# Nanobody design against UPF0225 protein YchJ

Target, YchJ from Nitrosophilus labii: MAPDALTLMKSRYCAYATGKVHYIIKTTHPDNSDYTEDTKRWKEDIALFCKNTDFLKLTVLQFIDGKEEAYVTFSAILSSGELKEKSRFLKKDGKWLYVDGEFN

Starting nanobody, numbered sequentially rather than by an antibody scheme: QVQLQESGGGLVQPGGSLRLSCAASGSAPLIDIMGWYRQAPGKQREQVATITYRGSTDYADSVKGRFTISRDNAKNTVYLQMNSLKPEDTAVYYCNAKYLVPGFNLRDSWGQGTQVTVSS

This is the structural model for those sequences.
């Protein structure tokens, strides 16, 4: 259980880098638009992305902490190029979960 | 989002060749996998070939040795070279792209399809 959204974001990045698909599902908030109880295709899509991508560098650009809602903006250097995202996190039943984001 | 435009379909005799192209446009930081699927009348859509950003390919058994998929990442364009065409290759061919969305997930985009007809 991550103590804040920043720690959660970093742990999810590591999970993508090491192909820990179940962790990604477990740490995703029900309000995420891809959330589904039938997780077969969701897991397959995550696994496929992890298999085809090297995660080279993570840089945290901003962390906006909060009691129930938080934001992390980061840059990731992937084998396919650089990507920037502002991620939104909500606290549910004492646990931080990834909700959604936008590319910069 | 990502939009796909196929081209290169047509009528060809058995044993002939065609080259399909599909250009992706729109806004996405990565189009991870591109590919070709086909659907003949009365049949389910089936995978023909896919290619990843890094060039790894996967082919249906029915087309191995006859079809070649390739990709130009700079143009976000995928190609299907179809040689030794057979009547059973007759179908509408659809381009597919799996592109990155926030949260490191992939979504599909599909083209409208291009008809390939192999007939004497």
């Amino acid at each position: 259980m991550a103590p804040d959204a920043l720690t959660l974001m970093k742990s999810r990045y590591c999970a993508y880098a090491t192909g820990k698909v179940h962790y990604i599902i477990k740490t995703t908030h029900p309000d995420n638009s891809d959330y589904t109880e039938d997780t077969k295709r969701w897991k397959e899509d995550i696994a496929l992305f992890c298999k085809n991508t090297d995660f080279l560098k993570l840089t945290v650009l901003q962390f906006i902490d909060g009691k129930e809602e938080a934001y992390v903006t980061f840059s990731a250097i992937l084998s396919s190029g650089e990507l920037k995202e502002k991620s939104r996190f909500l606290k549910k039943d004492g646990k931080w979960l990834y909700v959604d984001g936008e590319f910069n | 989002q990502v939009q796909l435009q196929e081209s290169g379909g047509g009528l060809v005799q058995p044993g002939g060749s065609l080259r399909l192209s599909c250009a992706a446009s729109g806004s996405a930081p990565l189009i991870d996998i591109m590919g070709w699927y086909r659907q003949a009348p009365g049949k389910q859509r089936e995978q023909v070939a896919t290619i990843t950003y890094r060039g790894s390919t996967d082919y249906a058994d029915s087309v191995k040795g006859r079809f070649t998929i390739s990709r130009d990442n700079a143009k976000n364009t995928v190609y299907l070279q179809m040689n030794s065409l057979k009547p059973e290759d007759t179908a509408v061919y659809y381009c597919n792209a799996k592109y990155l969305v926030p949260g490191f997930n992939l979504r599909d985009s599909w083209g409208q399809g291009t008809q390939v007809t192999v007939s004497s």

Every structure and binding outcome here was computed, not measured.

## Step 1: Y53H

Y53H likely made the nanobody a tighter binder than the starting design. In CDR2, the tyrosine had packed against target S80. Histidine kept that contact and added hydrogen bonds to target S79 and the backbone of target N52, suggesting that a compact polar ring suited this polar edge. The variant became the running best.

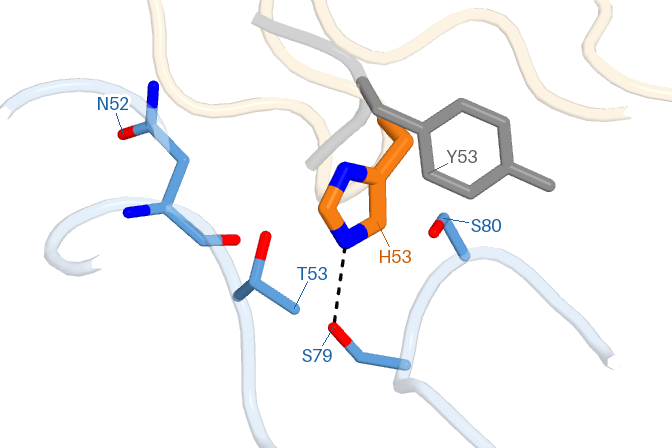
Y53H near target N52, S79 and S80, with the old side chain gray, the new one orange and target residues blue. Dashes in these pictures mark polar contacts in a single prediction; only those that persist from model to model count as bonds in the text.

## Step 2: L30D

What L30D did to predicted binding, relative to the running best, was reduce it. The CDR1 leucine had rested on target S80, G81 and L83, whereas aspartate reached only S80. A short, charged side chain was probably a poor cover for the greasy L83. Leucine stayed.

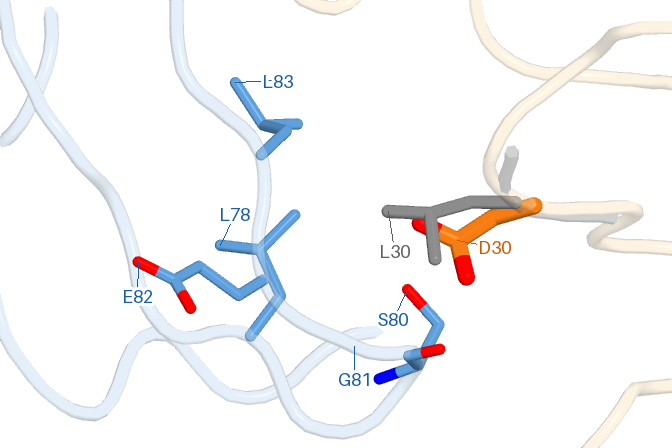
L30D beside target S80, G81 and L83.

## Step 3: I33V/L106R

Between I33V/L106R and the running best, the predicted advantage went to the variant. In CDR1, I33 had packed on target L48, while valine only grazed target N52. In CDR3, arginine lay against target F49 as leucine had. These contacts did not explain the gain, but both edits were carried forward.

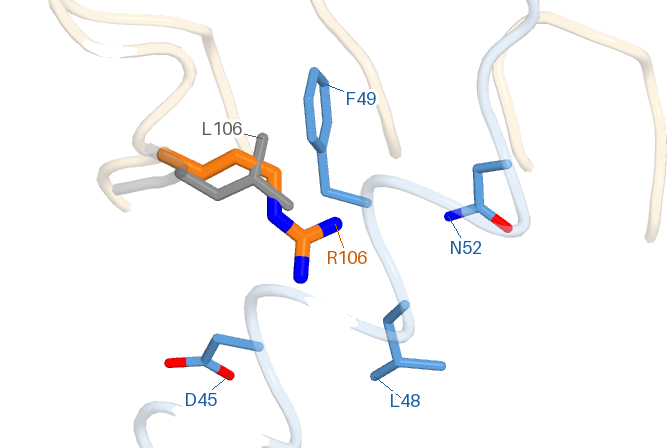
L106R near target D45, L48 and F49.

## Step 4: D32Y

D32Y likely made the binder looser than the running best. The CDR1 aspartate had skimmed target F49, N52 and T53, and tyrosine settled against F49. However, binder H53 lost its hydrogen bonds to target N52 and S79, which may have outweighed the aromatic packing and new contacts in CDR3. The edit was dropped.

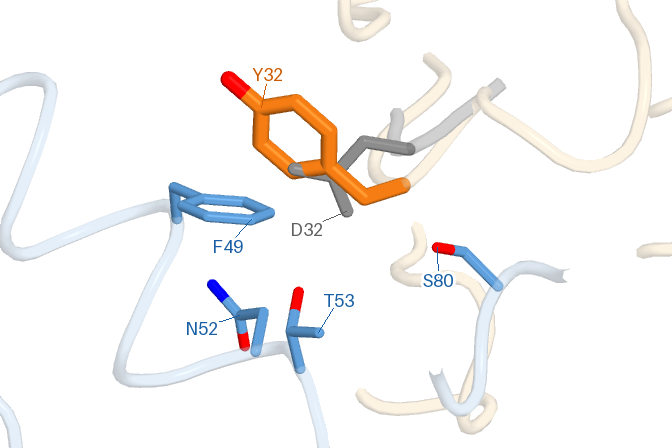
D32Y near target F49, N52 and T53.

## Step 5: D32L/R54D/V101G/N105G

D32L/R54D/V101G/N105G sharply reduced predicted binding. In CDR2, R54 had formed a salt bridge with target D54; its replacement carried the same charge as that partner and found no stable contact. In CDR3, N105G removed a hydrogen bond to target D34. Binder positions 32 and 101 remained marginal, and H53 lost its hydrogen bonds. No single edit could be blamed, and none was kept.

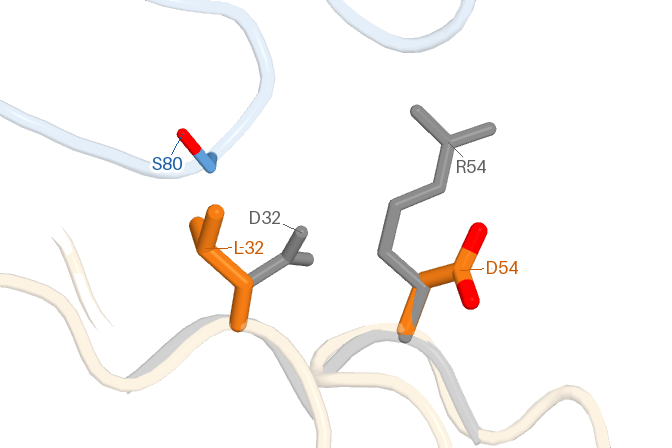
R54D and D32L with target S80, the old binder overlaid on the new pose.

## Step 6: V33I

V33I against the running best was a predicted tie. Either side chain only brushed target N52, so the extra carbon apparently mattered little. This pointed to L106R as the source of the gain in step 3. Valine stayed.

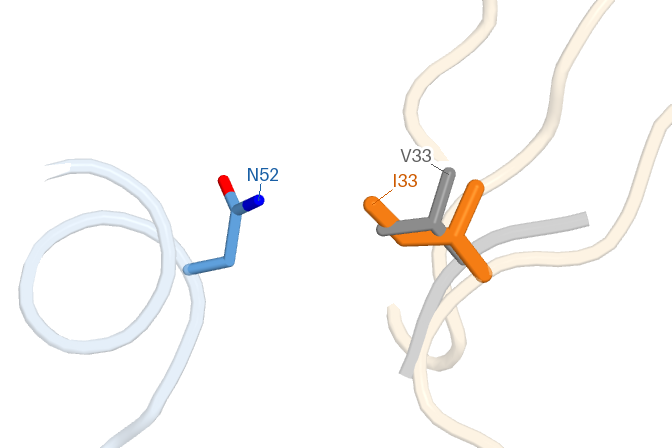
V33I beside target N52.

## Step 7: R106L

R106L likely loosened binding relative to the running best. Both residues packed on target F49, so the contacts offered no clear reason. Arginine may have benefited, in this background, from the negative charge of nearby target D34 and D45. It was retained.

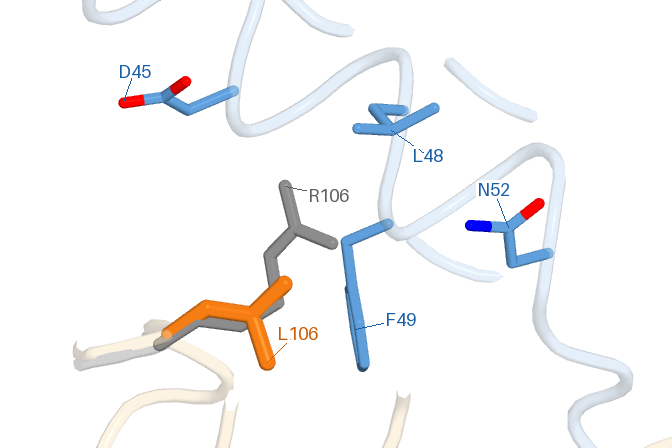
R106L near target D45, L48 and F49.

## Step 8: T52V/P102N/N105T/R106M

T52V/P102N/N105T/R106M greatly reduced modelled binding. In CDR2, valine sat more closely against target N52 than threonine had. In CDR3, methionine still met target F49, and asparagine kept much of proline's packing while bonding to the backbone of target F103. However, binder T105 lacked the hydrogen bond to target D34, and binder R107 lost its bond to target S33. Loosening these polar links, or losing proline's rigidity, may have been costly. All were discarded.

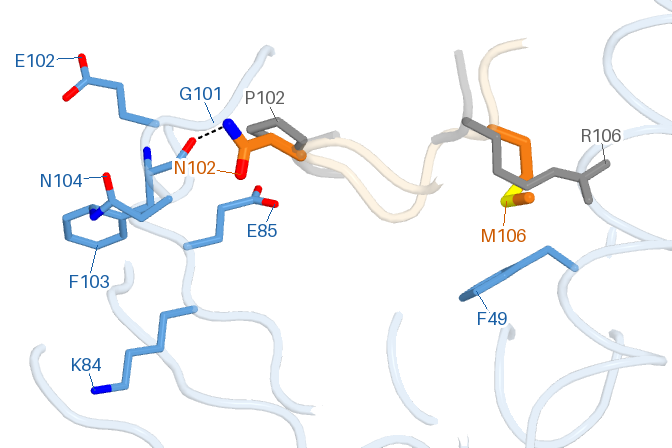
P102N and R106M with target F49, E85 and G101 to F103.

## Step 9: R54G/R106L

Comparing R54G/R106L with the running best, predictions favored the running best by a wide margin. Leucine packed on target D45 and F49, but glycine gave up the salt bridge to target D54 and the packing on target S79. Since R106L alone had cost less, binder R54 was probably important. Neither edit was kept.

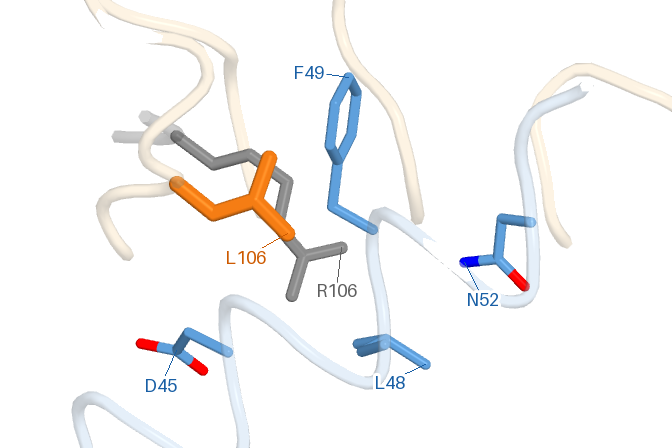
R106L beside target D45 and F49.

## Step 10: P102W

P102W likely made the binder far looser than the running best. Proline had nestled against target E85 and the stretch from G101 to F103. Tryptophan shifted toward target Y98 and D100, leaving E102 and F103. Proline may have both fitted this surface and held the CDR3 backbone in shape, and it stayed.

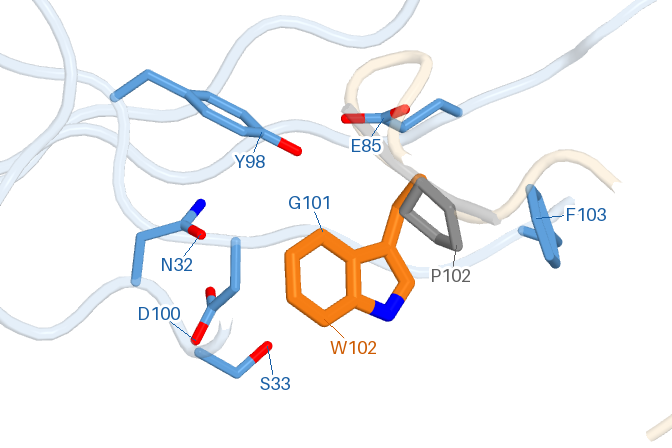
P102W near target E85, Y98, D100, G101 and F103.

## Step 11: H53Y

The expected effect of H53Y was to reduce binding. Tyrosine packed on target S79 and S80 but made neither of histidine's hydrogen bonds, supporting the reading of step 1. Histidine was retained.

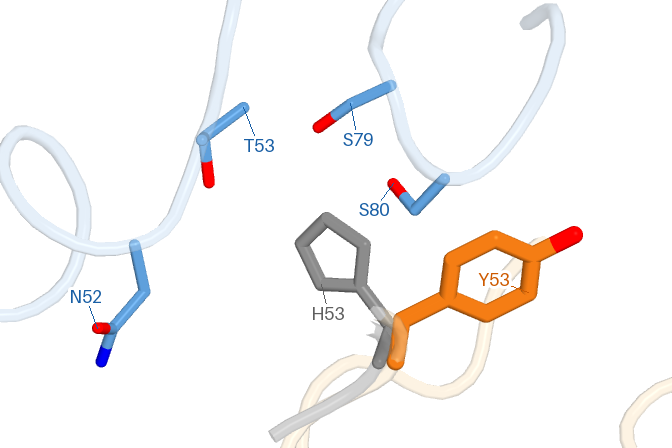
H53Y near target N52, S79 and S80.

## Step 12: D32S

Between D32S and the running best, the computed advantage lay with the running best. Serine lost even aspartate's faint contacts with target F49, N52 and T53. So small a change hardly explained the result, though aspartate may have helped shape CDR1. The edit was dropped.

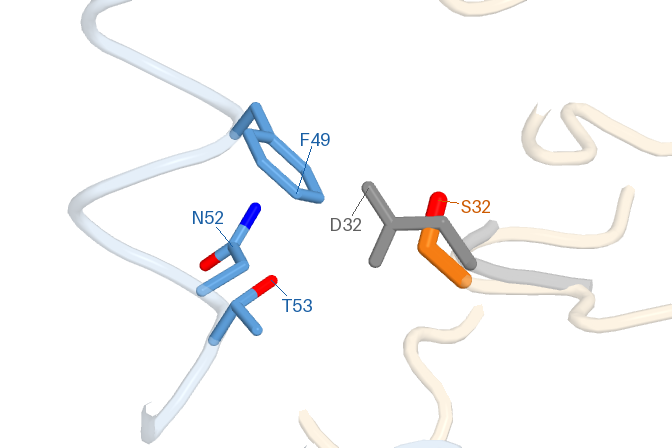
D32S near target F49, N52 and T53.

## Step 13: P102Y

P102Y likely weakened binding relative to the running best. Tyrosine gained a hydrogen bond to target S33 and packed on target E85, D100 and G101. Like tryptophan, though less damagingly, it left target E102 and F103, again suggesting that a large ring could not substitute for proline. It was not kept.

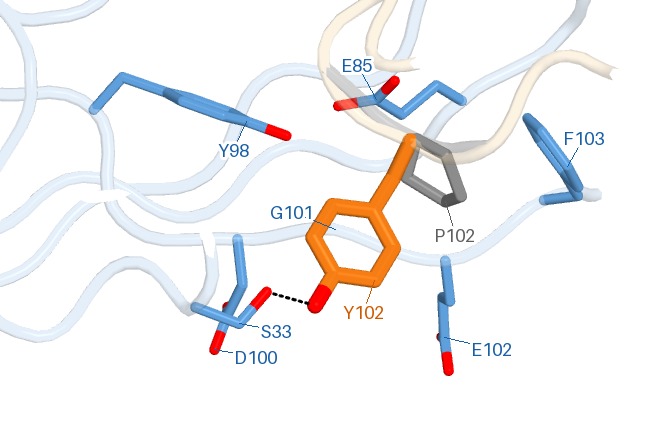
P102Y with target S33, E85 and D100 to F103.

## Step 14: P102R/F104L

P102R/F104L cut predicted binding severely. In CDR3, F104 had occupied a hydrophobic pocket lined by target Y13, Y16, F49, F55, F74, L78 and L83. The variant could not be placed reliably, so its contacts were unknown. Leucine may have underfilled the pocket, but losing proline could also have been responsible. Both edits were discarded.

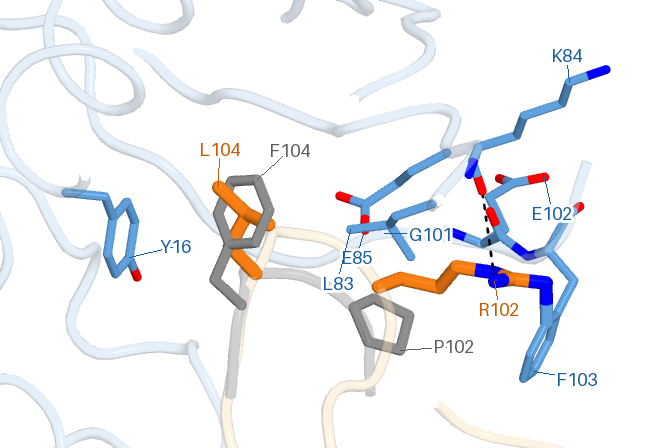
F104L and P102R with target Y16, L83, E85 and F103.

## Step 15: D32H/F104S

For D32H/F104S against the running best, predictions strongly favored the running best. Again no trustworthy pose emerged. A small polar serine would leave the aromatic pocket largely empty, a plausible cause, although D32H was not tested separately. Neither edit was kept.

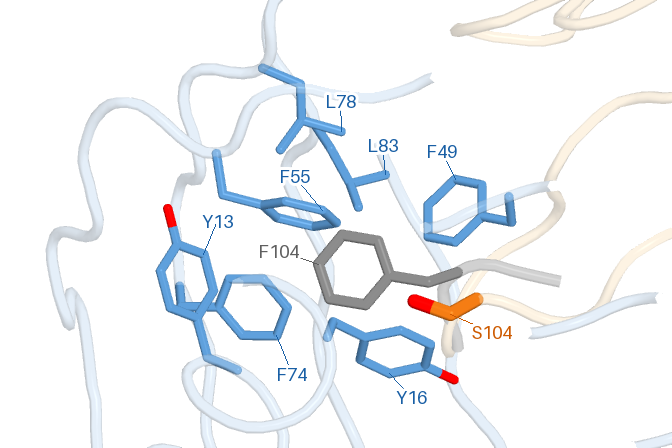
F104S with target Y13, Y16, F49, F55, F74, L78 and L83.

## Step 16: D32Y/T52A/F104W/R106L

D32Y/T52A/F104W/R106L likely made the binder tighter than the running best. Tryptophan occupied the pocket, trading contact with target L78 for target Y98. Binder Y32 packed on target F49, and A52 sat against target N52. Binder L106 extended its packing from target F49 to D45 and I46, and its backbone bonded to target D34. Binder H53 exchanged its earlier hydrogen bonds for one to the backbone of target S79.

D32Y and R106L had each lowered predicted binding alone, so the gain presumably came from F104W, T52A or the edits acting together. All were carried forward.

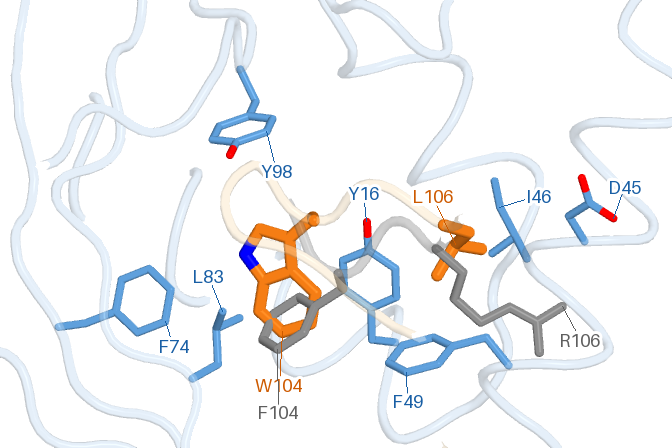
F104W and R106L with target Y16, D45, I46, F49, F74, L83 and Y98.

## The overall best design

The step 16 variant was best overall, with a confidently modelled interface and far better predicted binding than the start. Its net edits were D32Y/I33V/T52A/Y53H/F104W.

Final sequence: QVQLQESGGGLVQPGGSLRLSCAASGSAPLIYVMGWYRQAPGKQREQVATIAHRGSTDYADSVKGRFTISRDNAKNTVYLQMNSLKPEDTAVYYCNAKYLVPGWNLRDSWGQGTQVTVSS

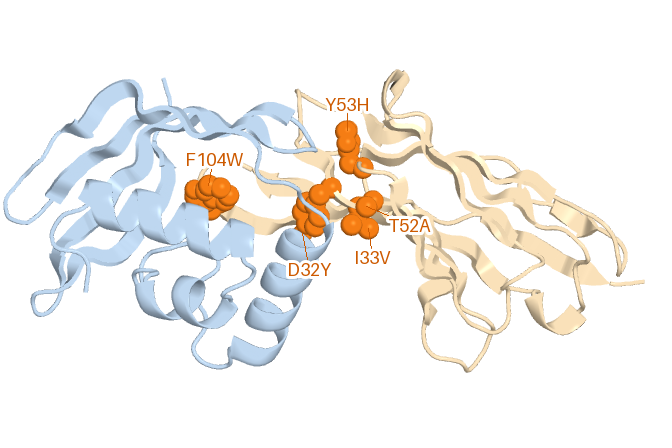
The final complex, with the target pale blue, the binder pale orange and side chains that differ from the start as orange spheres.

## What this target wants from a binder

The predictions favored a large aromatic at binder position 104, phenylalanine or tryptophan, in the pocket around target Y16, F49, F74 and L83. Nearby, they favored proline at binder 102, whose neighbor G103 bonded through its backbone to target E85 and Y98. Binder N105 and R107, the latter never edited, supplied polar links to target S33 and D34.

Around this core, the predictions favored a hydrophobic leucine at binder 30 against target L83, a hydrogen-bonding histidine at binder 53 near target S79, and a positive arginine at binder 54 facing target D54. Binder 33 accepted valine or isoleucine. Binder 32 and 106 depended on context: aspartate and arginine prevailed against single edits, yet tyrosine and leucine appeared in the best combination.

The predictions argued against aspartate at binder 30 and bulky rings at 102 and, from combined edits only, against shrinking 104 or removing the positive charge at 54.